Engineer: The site on this MarR family transcriptional regulator mixes aromatic and aliphatic side chains with acidic ones, so a nanobody has to cover greasy surface while accommodating the charges beside it.

The target sequence is: MSENKKYKRVSFEDQISLLLFACYATDPFSIADVREAVFDYHRSTVYSLLNEHVKSGFLERVEGTRYKATQYAKDIMNVKGELVA

The starting nanobody is: QVQLVETGGGLVQPGGSLRLSCAASGFAFAFFVMGWARQVPGKGLEWVSYISLNGGARYQSSVKGRFTISRDNAKSTVYLQMNSLKPEDTAVYYCARIRANLGNERGDIDADYWGQGTQVTVSS

Computed backbone of the complex, before any changes:
Amino acid sequence: MSENKKYKRVSFEDQISLLLFACYATDPFSIADVREAVFDYHRSTVYSLLNEHVKSGFLERVEGTRYKATQYAKDIMNVKGELVA
Amino acid sequence: QVQLVETGGGLVQPGGSLRLSCAASGFAFAFFVMGWARQVPGKGLEWVSYISLNGGARYQSSVKGRFTISRDNAKSTVYLQMNSLKPEDTAVYYCARIRANLGNERGDIDADYWGQGTQVTVSS
Repeated sequence: MSENKKYKRVSFEDQISLLLFACYATDPFSIADVREAVFDYHRSTVYSLLNEHVKSGFLERVEGTRYKATQYAKDIMNVKGELVA
Repeated sequence: QVQLVETGGGLVQPGGSLRLSCAASGFAFAFFVMGWARQVPGKGLEWVSYISLNGGARYQSSVKGRFTISRDNAKSTVYLQMNSLKPEDTAVYYCARIRANLGNERGDIDADYWGQGTQVTVSS
């Protein structure tokens, strides 16, 4: 095993934490925000994870480099409230 | 309703220690970044420390190595262990729930809910 764990799998707990973080966020967030607030996986891992969620309809891009949770995601995660501009 | 209640402040001699606690309620604590700020008498509010969802911590340079932030998600509580206290640490300490804008691009730390504060006084 390499000492550098840059390719380790994202745990189920961390994936749920990301989705709930996104659903409760009051502002659009970036890859850097996720790495600071949620977990410190490699930037490319976070990028891939966020874009899979965009593809699945859980997140949407805002201004090219930021993300926010969709209403679909909030409904599924049973989270009430809206992101206010 | 979101509530943040700080306890653990008091009077302590230089070199002493205190542990602050912040009991949170009314929100999904485990999914928010939490932090501590302080207001030194006659000065503005300054950030002290914040802690990510998974326990990653950041500190103001003047307290790094002396203060330790931690969280207990099961108890919805964030802590600040303050060691080697100095007179310049005298302040009202506030617990805060921090917005998701902590990335390097922004530079600023911003909170949407604050506690009422607890006084820490470091004096001979």

Analyst: Every structure and outcome here is computed, and none rests on a binding measurement. Numbering runs sequentially along each chain, not by an antibody scheme. Each step modifies the incumbent, the best design so far, and is compared with it.

Engineer: The first step pairs R58L in CDR2 with G103H in CDR3. R58 forms a salt bridge with target E36, and the G103 backbone hydrogen-bonds to target D33. What happens?

Analyst: The variant is a poorer predicted binder, with no reliable placement on the target. Lost polar contact or reduced loop freedom could be responsible, but the swaps cannot be separated.

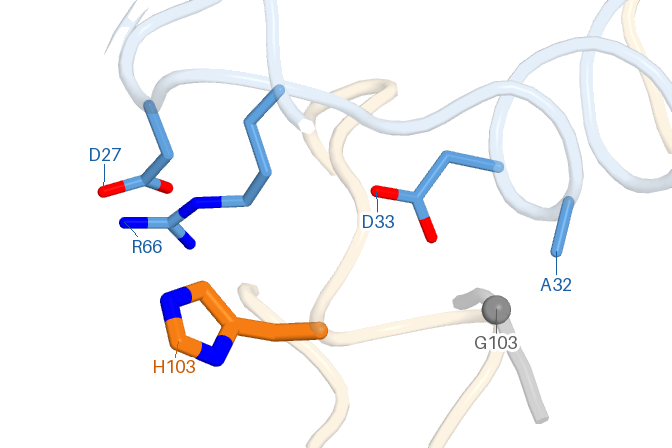
G103H laid onto the earlier pose near target D27 and D33, with the old residue gray, the new orange and the target blue. Throughout, dashed lines are the polar contacts of just the one model drawn; some don't hold up in repeat predictions, and the text doesn't count them.

Engineer: What about V33I in CDR1 with R99Y in CDR3? V33 rests against target A37, and R99 has a salt bridge to target D27.

Analyst: That gives a far poorer predicted binder, whose position is uncertain. Isoleucine may crowd A37, tyrosine may suit the acid less well, or both.

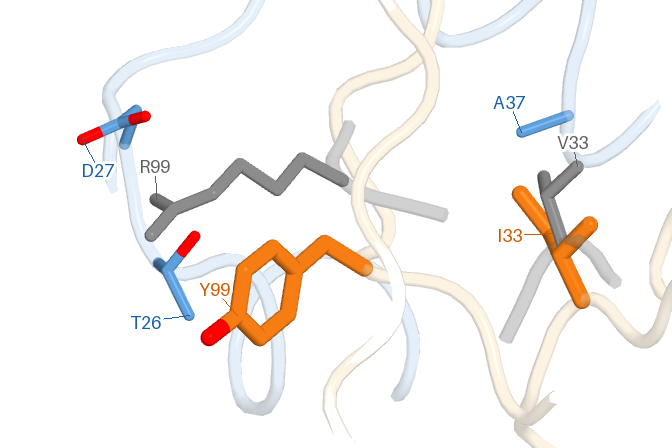
V33I and R99Y with target T26, D27 and A37.

Engineer: In CDR2, N54 hydrogen-bonds to the backbone of target V38. How does N54K fare?

Analyst: It is a better predicted binder and becomes the incumbent. Lysine lies along target V38 and F39 and reaches D14 to form a salt bridge. It probably helps by offering both a hydrocarbon stem for packing and a positive tip for the acid.

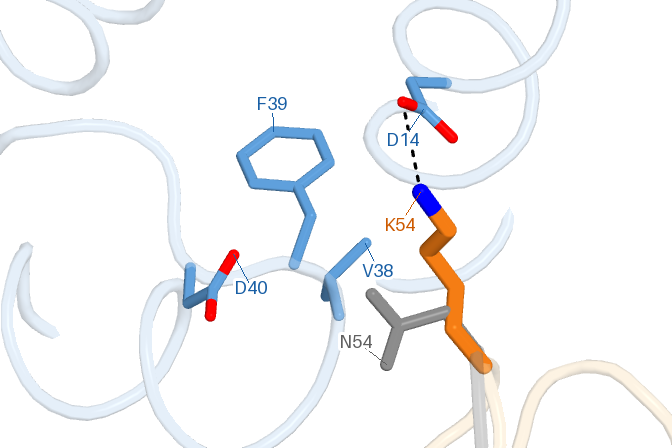
N54K with target D14, V38 and F39.

Engineer: Nearby, binder G56 has no consistent contact with the target. What does G56R do?

Analyst: It makes a better predicted binder, so the incumbent now carries K54 and R56. The arginine only grazes target R35 and E36. Such light contact explains little, though attraction to the acidic surface may contribute.

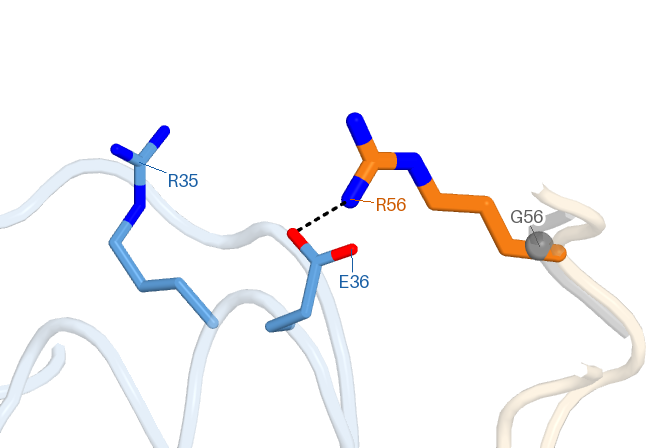
G56R with target R35 and E36.

Engineer: Take L102R with N104S, both in CDR3. L102 sits against target E36 and A37 while its backbone hydrogen-bonds to D33, which binder N104 just brushes.

Analyst: The pair yields a poorer predicted binder. R102 keeps only the E36 contact, and S104 has no steady partner. Binder A100 gains target A25, but some contacts elsewhere with target S17, D14 and D33 disappear. Losing leucine's nonpolar cover over A37 is one plausible cause.

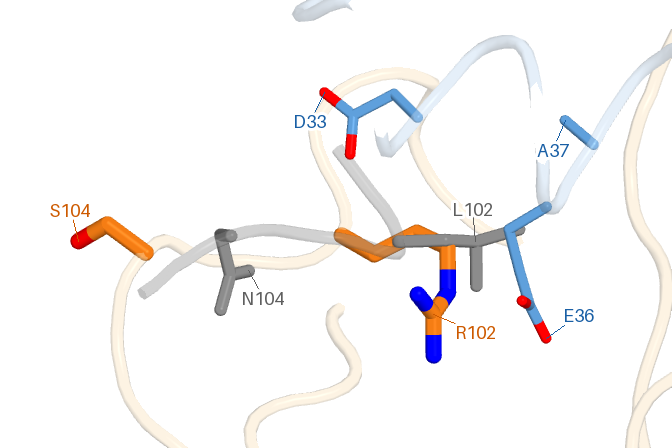
L102R and N104S with target D33, E36 and A37.

Engineer: And Y50N with R99H? Y50, in CDR2, both leans on and hydrogen-bonds to target E36, while R99 pairs with target D27.

Analyst: This is a poorer predicted binder. The shorter N50 no longer holds E36, and H99 replaces the salt bridge with hydrogen bonds to target T26 and D27. Neighbouring packing also shifts. The grip on either acid may suffer, though neither swap is isolated.

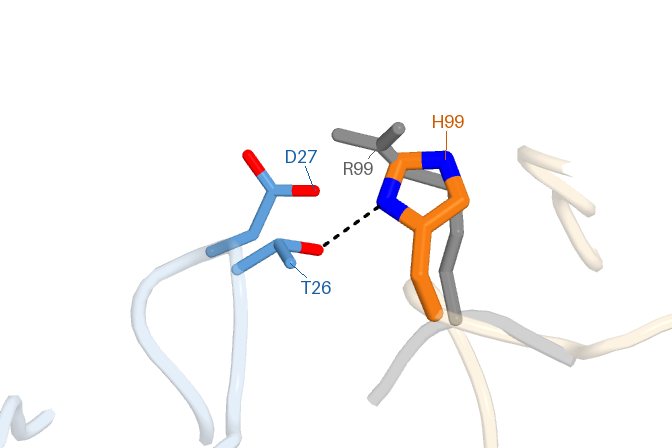
R99H with target T26 and D27.

Engineer: Suppose L102F comes alone, replacing the leucine that meets target D33, E36 and A37.

Analyst: It is about as good a predicted binder, and the incumbent keeps leucine. Phenylalanine loses the backbone bond to D33 but still covers E36 and A37, suggesting that either large hydrophobic residue can serve.

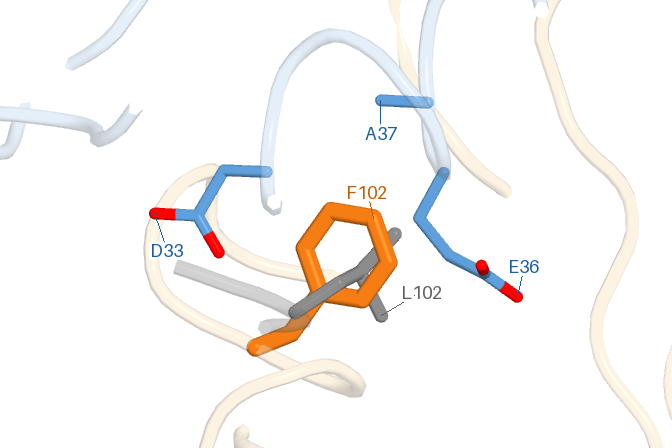
L102F with target D33, E36 and A37.

Engineer: How about A28I with R99S? A28, in CDR1, touches target Y24, and R99 has its salt bridge to target D27.

Analyst: A far poorer predicted binder results, with no trustworthy pose. Isoleucine may be too bulky beside Y24, and serine has neither arginine's reach nor its charge. Either could account for the loss.

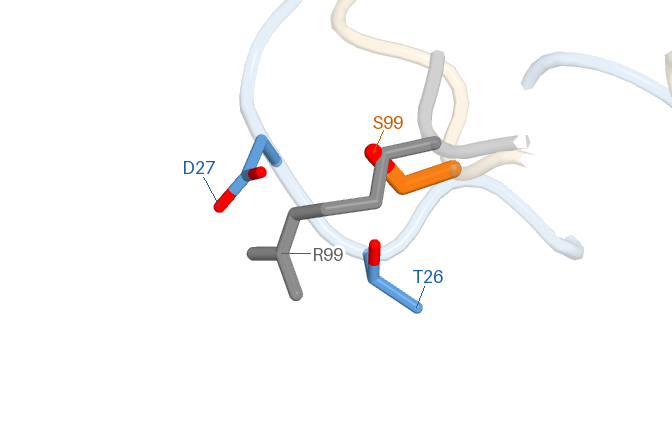
R99S with target T26 and D27.

Engineer: S52 in CDR2 sits against target A37. What follows from S52H?

Analyst: The design becomes a far poorer predicted binder and cannot be placed with confidence. A ring probably needs more room than serine leaves, and could disrupt the adjacent backbone hydrogen bond between binder L53 and target A37.

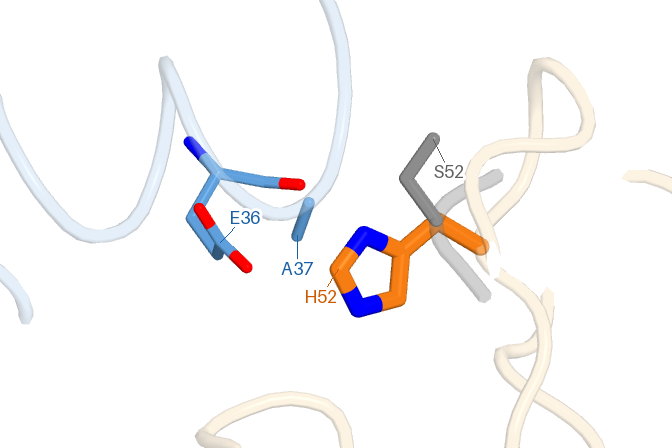
S52H with target E36 and A37.

Engineer: Consider L102T with D112E in CDR3. L102 covers target E36 and A37 and bonds to D33, while D112 lightly touches target T26.

Analyst: Together they make a poorer predicted binder. T102 merely skims D33. E112 gains a hydrogen bond to T26 but brings its negative charge close to target D27. Lost packing and repulsion are both plausible costs.

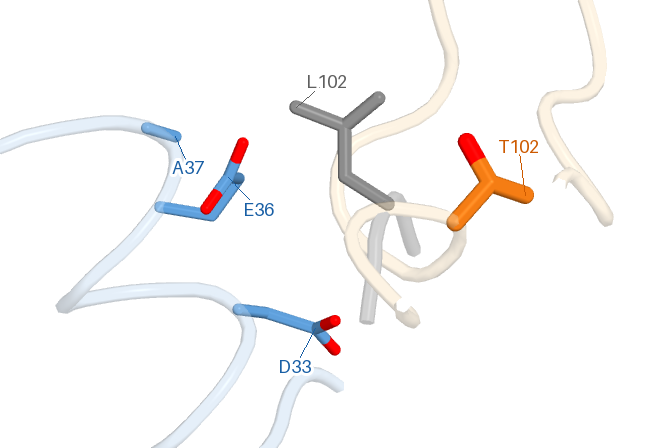
L102T with target D33, E36 and A37.

Engineer: Binder F27, in CDR1, has no stable target contact. What about F27W?

Analyst: It is a poorer predicted binder, even though tryptophan reaches target Y24. Binder L102 loses its backbone bond to target D33, but L102F loses that too without harm, so the contacts leave this result unexplained.

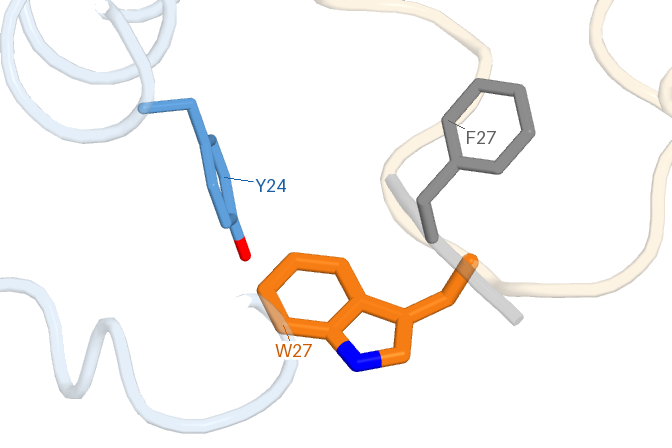
F27W near target Y24, with the old binder laid onto the new pose.

Engineer: Back at binder S52, which rests on target A37, what does S52L give?

Analyst: A far poorer predicted binder, with no dependable fit to the target. Leucine and histidine differ chemically but are both larger than serine, so lack of space is the likeliest shared cause.

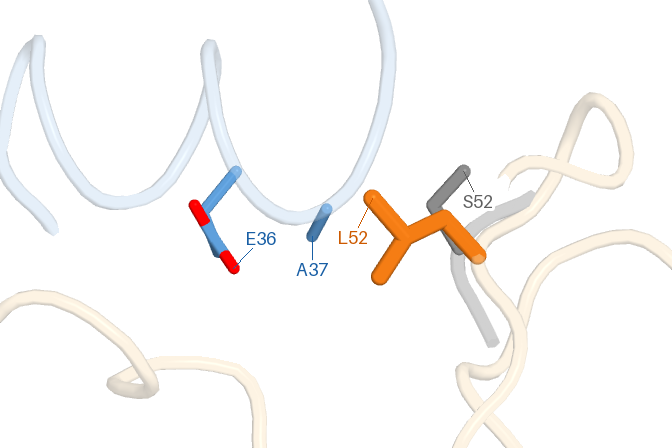
S52L with target E36 and A37.

Engineer: Binder R58 lies against target E36 and forms a salt bridge with it. How does R58Y compare?

Analyst: It is a comparable predicted binder, and R58 stays. Tyrosine still rests on E36 and hydrogen-bonds to its backbone. CDR3 gains contacts with target D27, while some with target D14 and D33 go. This salt bridge seems replaceable when other interactions compensate.

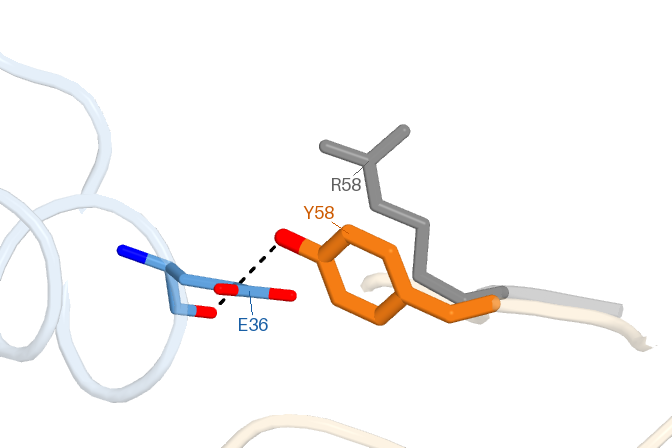
R58Y with target E36.

Engineer: In CDR1, F27I comes with F31H. F27 has no regular partner, while F31 spans target S17, L20 and Y24. How does that step turn out?

Analyst: The result is a far poorer predicted binder. I27 stays out of steady contact, and H31 keeps L20 and Y24 but loses S17. Binder R56 gains a bond to the backbone of target E36, while K54 loses its packing against target D14. The more polar histidine may cover this greasy helix less well, though a change in loop shape from F27I could also matter.

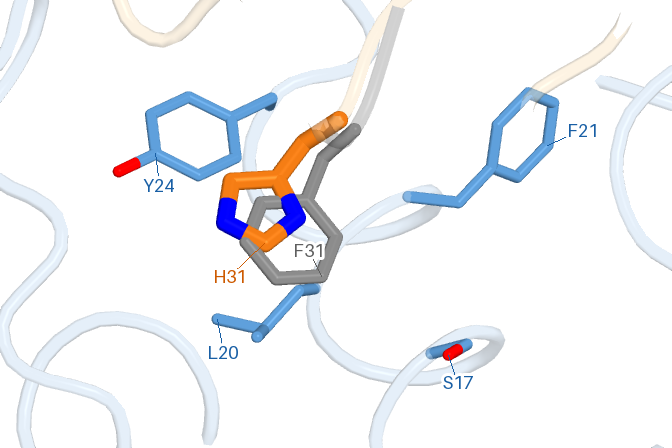
F31H with target S17, L20, F21 and Y24.

Engineer: What about A28T alone, where the binder's alanine meets target Y24?

Analyst: Threonine makes a poorer predicted binder, although it keeps the packing and adds a hydrogen bond to Y24. The contacts do not explain this. A branched side chain may fit awkwardly here, which would also agree with the step containing A28I.

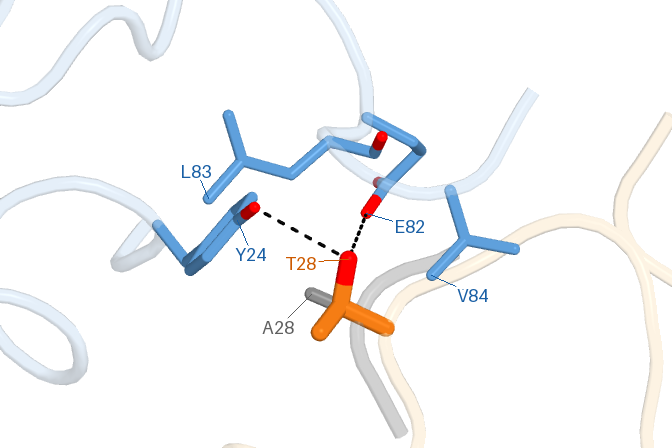
A28T with target Y24, E82, L83 and V84.

Engineer: Take R99K with N101A in CDR3. R99 has its salt bridge to target D27, and N101 just grazes target D33.

Analyst: This is a better predicted binder, and both swaps join the incumbent. K99 lies against D27 without the salt bridge. The backbones of binder A100 and A101 now hydrogen-bond to D27, and A100 also reaches target F29. The smaller side chains may let the loop settle closer, but neither swap can take the credit alone.

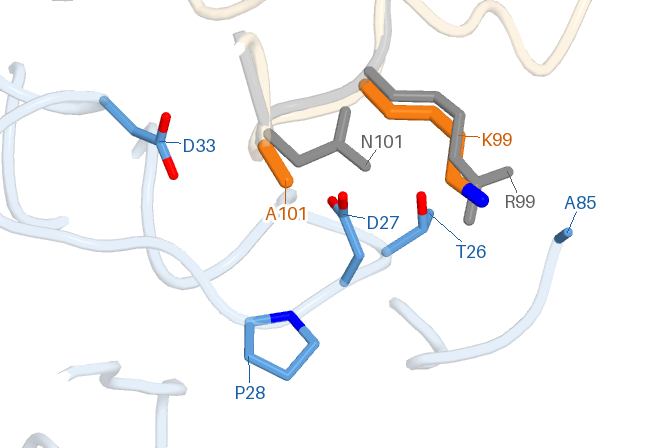
R99K and N101A with target T26, D27, P28 and D33.

Engineer: F32 in CDR1 leans on target Y24. What is the effect of F32P?

Analyst: It leaves a far poorer predicted binder whose placement is unreliable. Proline removes the aromatic ring and constrains the backbone, so both the Y24 contact and the loop's shape may suffer.

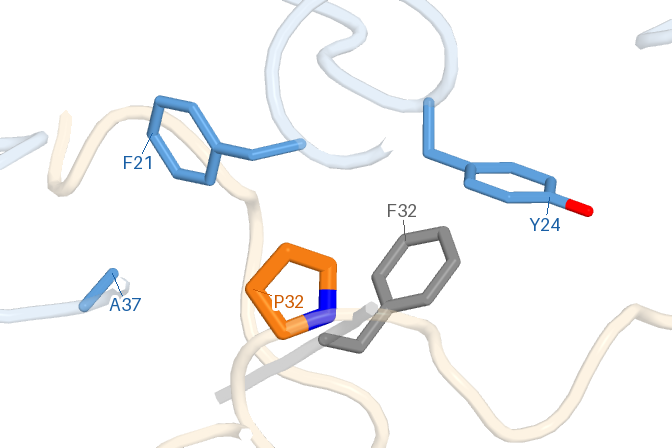
F32P with target F21, Y24 and A37.

Engineer: Binder A100 touches target F21 and F29, and its backbone bonds to target D27. How does A100F fare?

Analyst: It is a far poorer predicted binder. Phenylalanine only brushes target F21 and D33, and binder K99 and A101 lose their contacts with D27. The ring probably cannot fit where the methyl group sits and pushes the loop away.

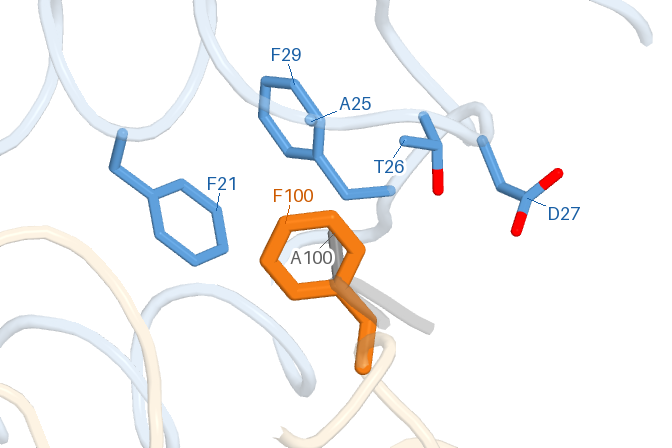
A100F with target F21, D27 and F29.

Engineer: Which design comes out best overall?

Analyst: The incumbent carrying N54K, G56R, R99K and N101A. It is a far better predicted binder than the start, with a confidently modelled interface. Here R56 forms a salt bridge with target E36 and hydrogen-bonds to the backbone of target R35.

Its sequence is: QVQLVETGGGLVQPGGSLRLSCAASGFAFAFFVMGWARQVPGKGLEWVSYISLKGRARYQSSVKGRFTISRDNAKSTVYLQMNSLKPEDTAVYYCARIKAALGNERGDIDADYWGQGTQVTVSS

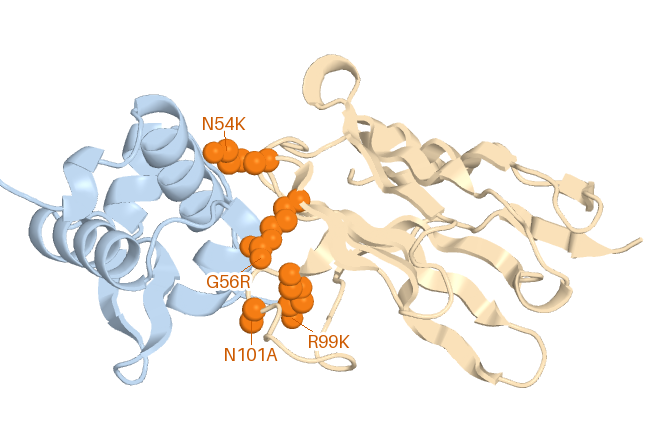
The final complex, with the target pale blue, the binder pale orange and side chains that differ from the start as orange spheres.

Engineer: What does this target want from a binder?

Analyst: The predictions favor nonpolar cover over target L20, F21 and Y24, supplied by binder F31, F32 and L53, with leucine or phenylalanine at binder position 102 over target E36 and A37. Around that they favor long, positive side chains near the acids: binder K54 for target D14, and R56 for target E36. Binder Y50 and either arginine or tyrosine at 58 also hold E36. In CDR3, the preferred combination is K99 with A100 and A101, presenting backbone to target D27.

They also favor keeping binder positions 28, 52 and 100 small. Avoid bulk there, proline at 32 and tryptophan at 27. Histidine at 31, uncharged residues at 99 and polar ones at 102 look unpromising too, though that evidence comes only from paired swaps.